# An antibody Fv against an HxlR family regulator

The antibody covered a mostly helical surface of a bacterial HxlR family transcriptional regulator, where hydrophobic side chains lay among charged and polar ones beside a short loop.

Target sequence: MRQILDRIADKWSLLTIALLAGRTLRFTELRREIDGISQRMLARTLRHLERDGLVRRTVYPVVPPRVDYALTPLGGSLHETIQALVTWTETHQNEIAAARNDYDTRVEIA

Starting antibody: VH: QVQLVQSGAEVKKPGASVKVSCKAFGYTDEFYQNHWVRQAPGQGLEWVGWIITGARSARYAQKFQGRVTMTRDTSISTAYMELSRLRSDDTAVYYCARSNIFQPHVFRSWGQGTMVTVSS VL: DIQMTQSPSSVSASVGDRVTIACQASQYIEKGLNWYQQRPGKAPQLLIYAASKLYSGVPSRFSGSGSGTDFTLTINSLQPEDFATYYCQQGFSDESTFGGGTKLEIK

A model of the two together, with the target as the first chain:
């Protein structure tokens, strides 16, 4: 459990999952869409996601070889779960901000 | 819900440019997309494009390619849309809207709109 | 791009009525269809996303259904505040498109 949660909290993994939702992309397309990611970091990210069964890498036997990345059904299920969590955050963000401000005000007075 | 507040109405002549701003208030995350949608008087909604808040790229509807530039300044939570070489049929209310990176085309928050009038 | 066709373009109904608005995509969009309400002089507001999922705070009298190319928005027991224009929007492709709108008028 902890290892999957740590991977999901990883910025690069989240951006990659989001970009692949409903799409099939090549490595260079992913790299161009993720601001600041290095080739080495994207390769590592994709490898970890593939190892976890969240991303599928498909090699087409053409010249030159074409390699595509897409979410697996498991990866798509995780994407939906993340959408629900983000929706909860967006729905409650003003309430959370108000609570944080109230706490910070009390802590500084104490 | 984040609140989006847009700049005021603009009146322009044909051939000019206009730059509309959209400032976010409340809790914001760096992984939001900022969209622009316009509505000509008495007409429906038309998507103009988006800028992706986790990446350096923008996407524009084909109709606006070459005339629109979308930018952002994250330090003041503000998105911008600039439309150049204005024509009278660009007269519309321009809305900014936000989505998250996991549902990039679900527009959960909308600005109040900015009327841009193009007349000679 | 994907064209979205809404019908009817307008409808008159009484408070308490059941109203159904149709939206058709020019090609397969799975469940990538959202619905918005726009009251006169106001920005649009999200009602339904992913064809059938009710957005937070939207009354349960609103429902959406459909998949593929044919979608409907249903308002059960129309209220006075439901007087507005309704838009469908496809979020399936990178270039999002809206339907032409349906103006709902209260008799």
């Amino acid at each position: 459990m902890r290892q999957i949660l740590d991977r999901i909290a990883d910025k690069w993994s989240l951006l990659t999952i989001a970009l692949l939702a409903g799409r099939t992309l090549r490595f260079t397309e992913l790299r161009r869409e993720i601001d600041g990611i290095s080739q080495r970091m994207l390769a590592r990210t994709l490898r970890h996601l593939e190892r976890d069964g969240l991303v599928r890498r498909t090699v087409y036997p053409v010249v030159p070889p074409r390699v595509d990345y897409a979410l697996t059904p498991l990866g798509g299920s995780l994407h939906e779960t993340i959408q629900a969590l983000v929706t909860w955050t967006e729905t409650h963000q003003n309430e959370i901000a108000a609570a944080r401000n109230d706490y910070d005000t009390r802590v500084e007075i104490a | 819900q984040v609140q989006l507040v847009q700049s005021g109405a603009e009146v322009k002549k044909p051939g000019a440019s206009v730059k509309v701003s959209c400032k976010a208030f409340g809790y914001t995350d760096e992984f939001y997309q900022n969209h622009w949608v316009r509505q000509a008087p008495g007409q429906g909604l038309e998507w103009v494009g988006w800028i992706i808040t986790g990446a350096r790229s923008a996407r524009y509807a084909q109709k606006f390619q070459g005339r629109v530039t979308m930018t952002r300044d994250t330090s003041i939570s503000t998105a911008y849309m600039e439309l150049s070489r204005l024509r009278s049929d660009d007269t519309a209310v321009y809305y900014c809207a936000r989505s998250n990176i996991f549902q990039p085309h679900v527009f959960r928050s909308w600005g109040q709109g900015t009327m841009v009038t193009v007349s000679s | 791009d994907i064209q979205m066709t809404q019908s009817p373009s307008s409808v008159s109904a009484s408070v308490g009525d059941r109203v159904t608005i149709a939206c058709q995509a020019s090609q397969y969009i799975e469940k990538g269809l959202n619905w918005y309400q726009q009251r006169p002089g106001k920005a649009p507001q999200l009602l339904i996303y992913a064809a059938s999922k009710l957005y937070s705070g939207v009354p349960s009298r609103f429902s959406g259904s459909g998949s593929g190319t044919d979608f409907t928005l249903t308002i059960n027991s129309l209220q006075p505040e439901d007087f507005a224009t309704y838009y469908c929007q496809q979020g399936f492709s990178d270039e999002s498109t809206f339907g032409g709108g349906t103006k709902l008028e209260i008799k």

All structures and binding changes were computed, and none was checked by experiment. Numbering is sequential along each chain and follows no antibody scheme.

At the start, heavy-chain CDR-H3 lay against target Leu14, Ala18 and the helix spanning His79 to Glu90. CDR-H1 reached target Lys11, Leu15 and Gln93, while CDR-H2 formed salt bridges with target Glu33 and Asp35.

## The charged edges of CDR-L3 and CDR-H3

Round 1, light-chain D94N, left predicted binding unchanged. The CDR-L3 aspartate had only grazed target Arg23, and the neutral asparagine found no lasting partner, so the charge probably contributed little. The starting design remained the parent sequence, the running best on which each round was built.

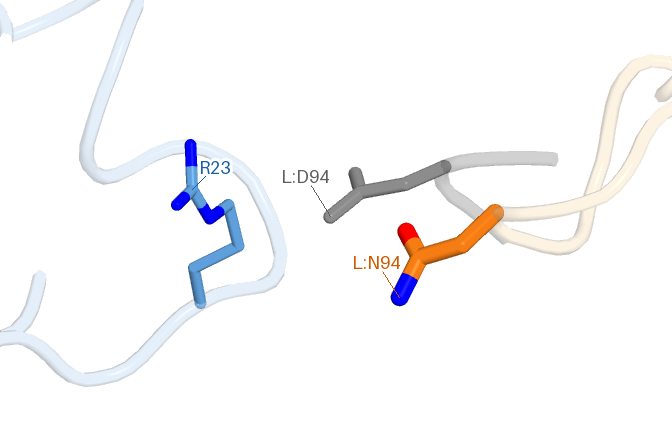
Light-chain D94N is shown near target Arg23, with the old side chain gray, the new one orange and the target blue. Here and below, any dashes link polar atoms that lie close in one sampled model; the discussion ignores those that don't recur across predictions.

In round 2, heavy-chain R108D ranked about the same and was dropped. The CDR-H3 arginine had hydrogen-bonded to target Thr87 and formed a salt bridge with Glu90. Aspartate placed a like charge beside that glutamate, and the lack of a penalty suggested that the bridge was worth little.

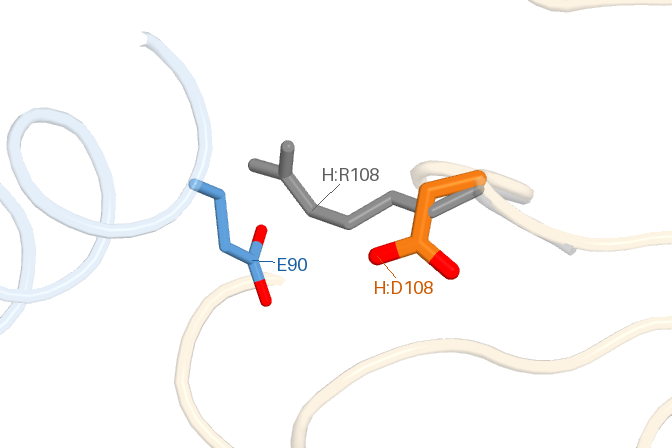
Heavy-chain R108D beside target Glu90, with the old binder overlaid on the new pose.

## The heavy-chain loops over the helical face

Round 3 combined heavy-chain F31L + I52P, and predicted affinity decreased. Phe31 in CDR-H1 had rested against target Lys11 and Leu15, while Ile52 in CDR-H2 had brushed target Glu33. The rejected variant could not be placed reliably. Either the lost ring or proline's backbone constraint might have been responsible.

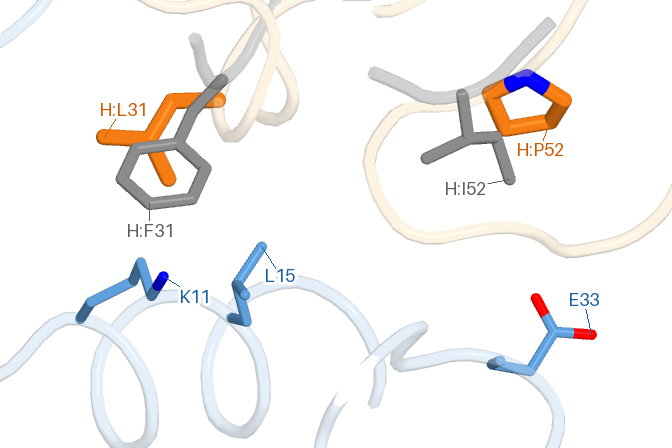
Heavy-chain F31L + I52P with target Lys11, Leu15 and Glu33.

Heavy-chain F31D, in round 4, was a poorer predicted binder and was discarded. No dependable pose emerged. Although aspartate could in principle pair with target Lys11, hydrophobic cover for Leu15 and the lysine's carbon chain probably mattered more.

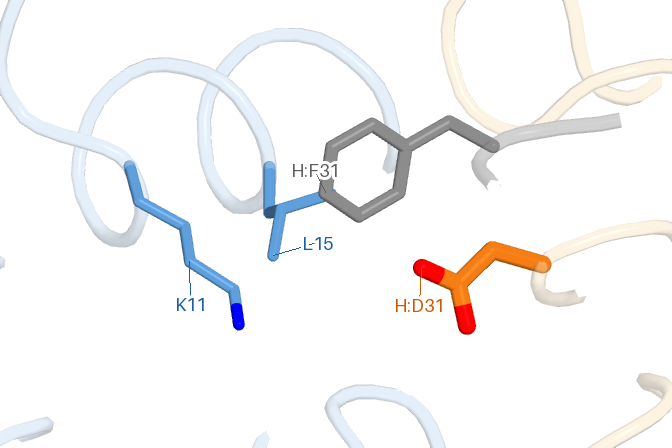
Heavy-chain F31D with target Lys11 and Leu15.

With heavy-chain E30Y in round 5, predicted binding was unchanged, and the parent sequence stood. The glutamate had scarcely reached target Lys11, and tyrosine made no consistent contact, so the ring apparently added nothing useful.

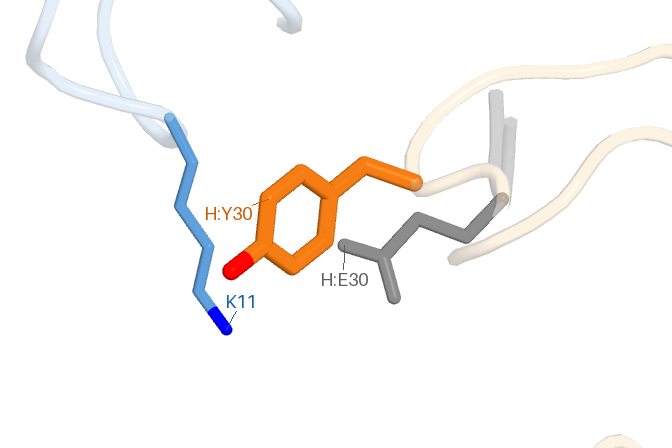
Heavy-chain E30Y near target Lys11.

Round 6 introduced heavy-chain F102T, which reduced predicted binding and was not kept. This CDR-H3 phenylalanine had nestled among target Leu14, Ala18, His79, Ile82, Gln83 and Val86, with backbone hydrogen bonds to His79 and Gln83. The variant's pose was uncertain, but small, polar threonine presumably could not fill that largely hydrophobic pocket.

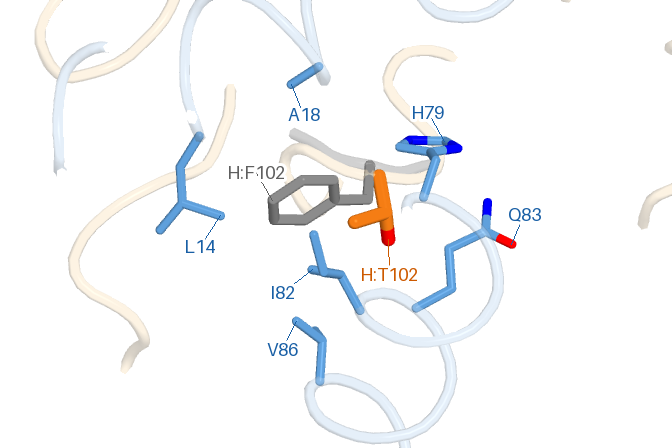
Heavy-chain F102T with target Leu14, Ala18, His79, Ile82, Gln83 and Val86.

## CDR-H2 and the target's acidic loop

Heavy-chain R56K ranked level with the parent sequence in round 7 and was set aside. Arginine's salt bridge to target Asp35 gave way to simple packing by lysine. Keeping a positive charge near the acidic loop may have been enough.

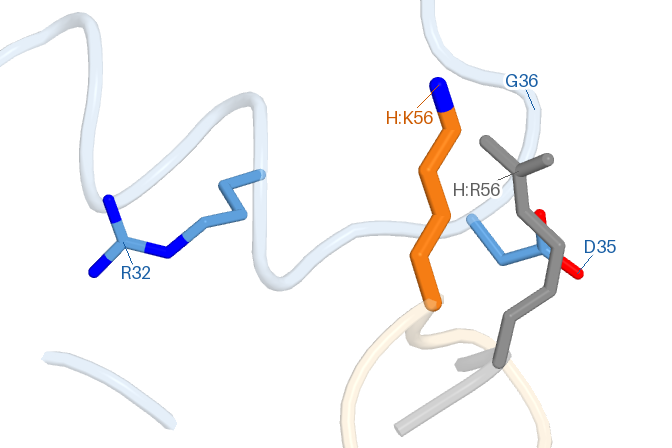
Heavy-chain R56K with target Arg32, Asp35 and Gly36.

In round 8, heavy-chain A55L increased predicted affinity and entered the parent sequence. Alanine had only skimmed target Glu33 and Asp35, whereas leucine lay against Leu19, Glu33 and Ile34, probably burying more hydrophobic surface. Heavy-chain Arg56 also gained a hydrogen bond between its backbone and that of target Glu33, and heavy-chain Tyr32 hydrogen-bonded to target Gln93.

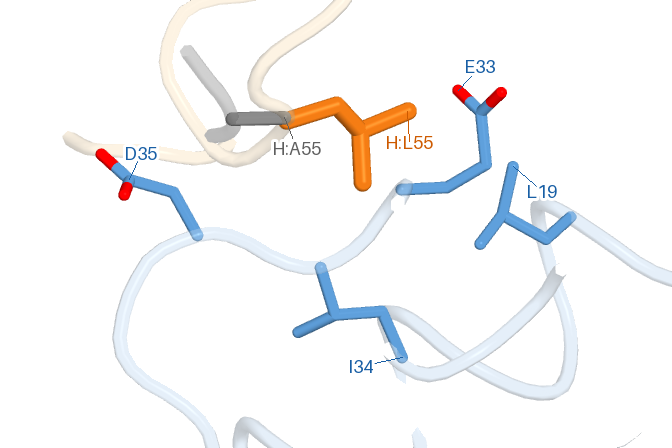
Heavy-chain A55L with target Leu19, Glu33, Ile34 and Asp35.

Round 9, heavy-chain G54M + N100H + Q103L, gave a better predicted binder, and all three replacements were carried forward. Methionine kept glycine's backbone hydrogen bond with target Asp35 and added packing against Lys11 and Leu15. In CDR-H3, histidine stayed against target Val86 but lost asparagine's contacts with Glu90, while leucine stayed against target Gln83 without glutamine's hydrogen bond to Thr87. New nonpolar contact may have outweighed the lost bonds, but no single replacement could be credited.

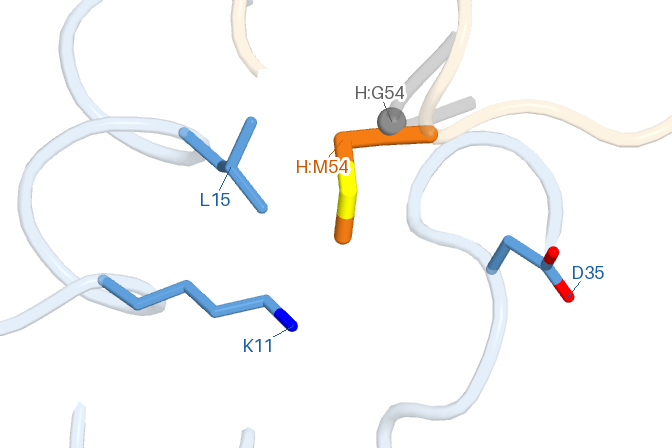
Heavy-chain G54M with target Lys11, Leu15 and Asp35.

## The flanks of the site, at target Glu90 and Asp35

Heavy-chain R108T improved predicted binding in round 10 and was retained. Threonine exchanged the salt bridge with target Glu90 for a hydrogen bond and still packed there. Heavy-chain Tyr32 now hydrogen-bonded to that glutamate too, as did light-chain Tyr49 to target Thr87, although heavy-chain Phe31 and Met54 lost some packing. A short, neutral side chain may have let its neighbours approach without the repulsion that aspartate would bring.

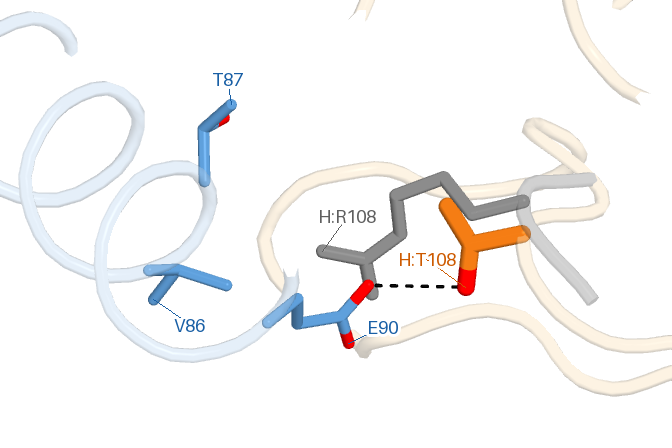
Heavy-chain R108T with target Val86, Thr87 and Glu90.

Round 11 brought heavy-chain E30Y + M54F + L55N, with no clear change in predicted affinity, and the parent sequence stood. The glutamate had by now formed a salt bridge with target Lys11, which tyrosine traded for packing against Lys11 and Leu15. Phenylalanine lost methionine's contact with target Leu15 and its backbone bond to Asp35, and asparagine lost leucine's contact with target Glu33. Gains and losses may have cancelled.

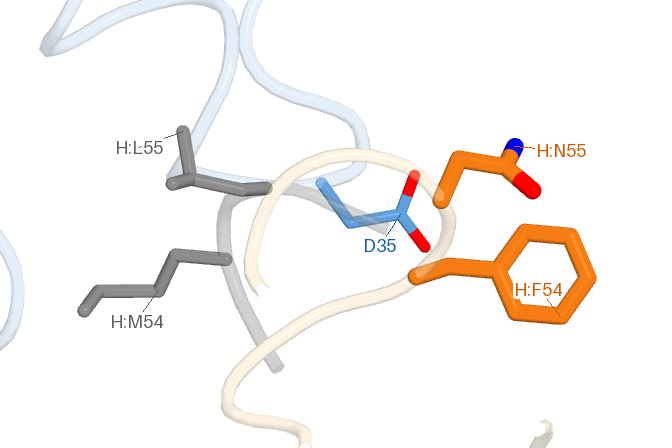
Heavy-chain M54F + L55N near target Asp35, with the old binder overlaid on the new pose.

Heavy-chain Q33Y + T108F ranked better in round 12, and both replacements joined the parent sequence. Neither glutamine nor tyrosine at the CDR-H1 position held a contact with the target. Phenylalanine lay against target Glu90 without threonine's hydrogen bond. Elsewhere, heavy-chain Phe31 regained target Lys11 and Leu14, and heavy-chain Val2 met target Gln93. The pair may have helped the loops settle, though their separate effects were unresolved.

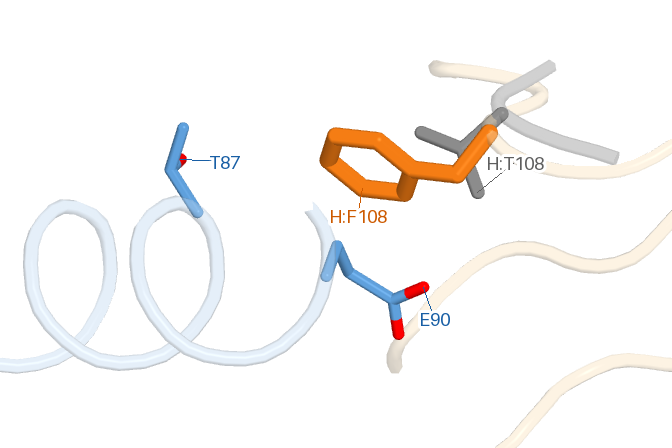
Heavy-chain T108F with target Thr87 and Glu90.

## CDR-L2 and neighbouring CDR-H3

Light-chain S52D, in round 13, left predicted binding unchanged and was not adopted. Neither serine nor aspartate engaged the target, so the added charge probably faced solvent.

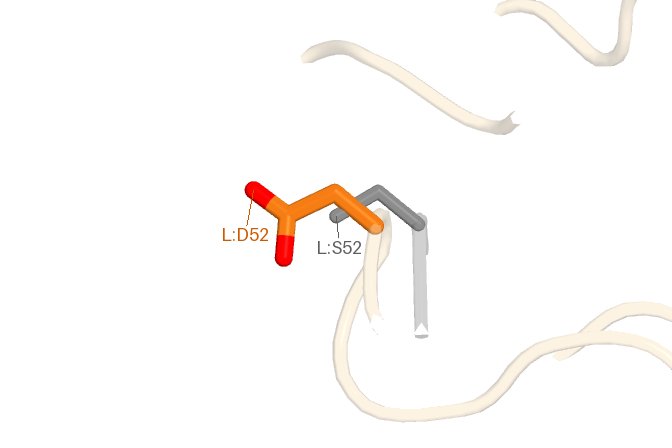
Light-chain S52D, with no target residue near enough to draw.

Round 14 paired heavy-chain I101L + light-chain K53I, and predicted affinity decreased sharply. The CDR-H3 isoleucine had touched target Ala18, and leucine reached Leu15 as well. The new light-chain isoleucine met target Thr87, where lysine had lacked a partner. However, heavy-chain Val2 and Tyr27 left target Gln93, and heavy-chain Tyr32 lost its hydrogen bond to target Glu90. Local gains may have disturbed the wider fit, and the pair was dropped.

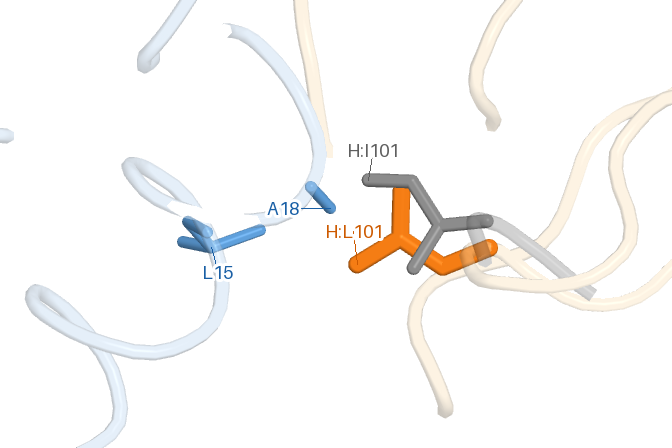
Heavy-chain I101L with target Leu15 and Ala18.

In round 15, heavy-chain H100K + light-chain Y55Q + light-chain S56L ranked far worse and was rejected. The histidine had rested on target Val86 and the serine on target Thr91, while the tyrosine had lightly touched target Thr87, Glu90 and Thr91. A charge beside the valine might have been costly, but with three replacements and no trustworthy pose, the cause stayed open.

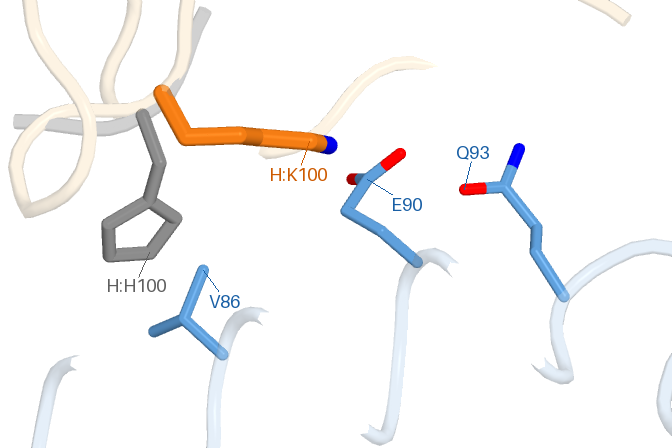
Heavy-chain H100K with target Val86, Glu90 and Gln93.

## CDR-H1 and CDR-H2 near target Lys11 and Leu15

Heavy-chain F31L + T53M + L55F was a much poorer predicted binder in round 16 and was discarded. Heavy-chain Leu31 kept target Leu15 but lost Lys11 and Leu14. Methionine, like threonine, hardly reached target Asp35. Heavy-chain Phe55 spread over target Leu15, Leu19, Glu33 and Ile34, where the parent's leucine had met only Leu19, and packing at target Gln93 was lost. The result fitted a need for heavy-chain Phe31 without isolating it.

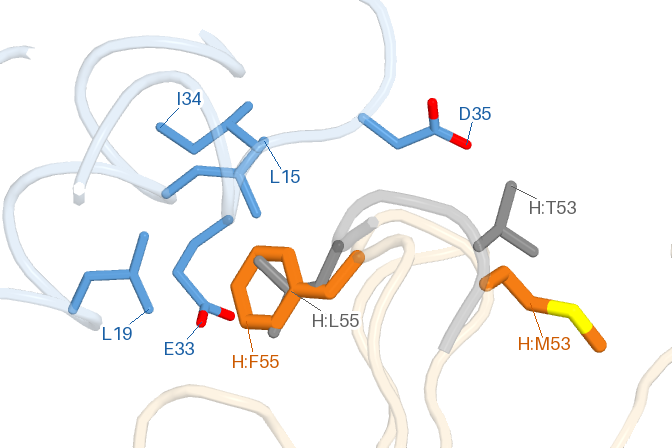
Heavy-chain T53M + L55F with target Leu15, Leu19, Glu33, Ile34 and Asp35.

Round 17, heavy-chain E30G, greatly reduced predicted binding and was not kept. Glutamate had only brushed target Lys11 in this parent sequence, and glycine made no stable contact, which hardly explained the drop. Elsewhere some contacts formed, but packing at target Gln93 and the bond from heavy-chain Tyr32 to target Glu90 disappeared. Since tyrosine had been tolerated here, glycine's flexibility may have unsettled CDR-H1.

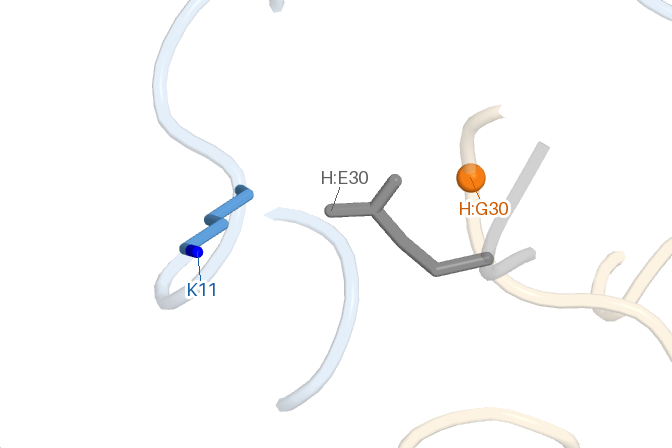
Heavy-chain E30G near target Lys11.

## The whole interface

The best design came from round 12 and was a far better predicted binder than the start, with moderate confidence in its modelled interface. It carried heavy-chain Q33Y + G54M + A55L + N100H + Q103L + R108F and an unchanged light chain.

Final antibody: VH: QVQLVQSGAEVKKPGASVKVSCKAFGYTDEFYYNHWVRQAPGQGLEWVGWIITMLRSARYAQKFQGRVTMTRDTSISTAYMELSRLRSDDTAVYYCARSHIFLPHVFFSWGQGTMVTVSS VL: DIQMTQSPSSVSASVGDRVTIACQASQYIEKGLNWYQQRPGKAPQLLIYAASKLYSGVPSRFSGSGSGTDFTLTINSLQPEDFATYYCQQGFSDESTFGGGTKLEIK

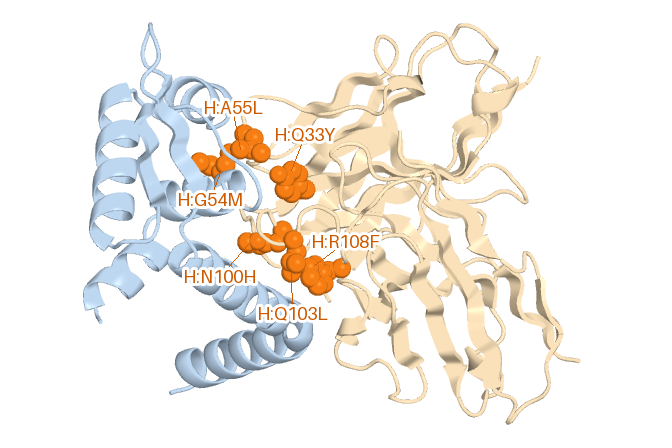
The whole final complex, with the target pale blue, the binder pale orange and side chains that differ from the start as orange spheres.

The predictions favored a hydrophobic centre, with heavy-chain Phe102 in the pocket around target Leu14, Ala18 and Ile82, and heavy-chain Phe31 over target Lys11 and Leu15. In CDR-H2 they favored Leu55 near target Leu19 and accepted arginine or lysine beside target Asp35. At heavy-chain position 108, they preferred a neutral side chain packed against target Glu90 to a salt bridge. Heavy-chain Tyr33, Met54, His100, Leu103 and Phe108 were supported only in combinations.

The predictions disfavored small polar or charged residues in place of the two central aromatic rings, and glycine at heavy-chain position 30. They also warned against adding contacts at the expense of the rim, since every much poorer predicted binder with a usable pose had lost its packing against target Gln93.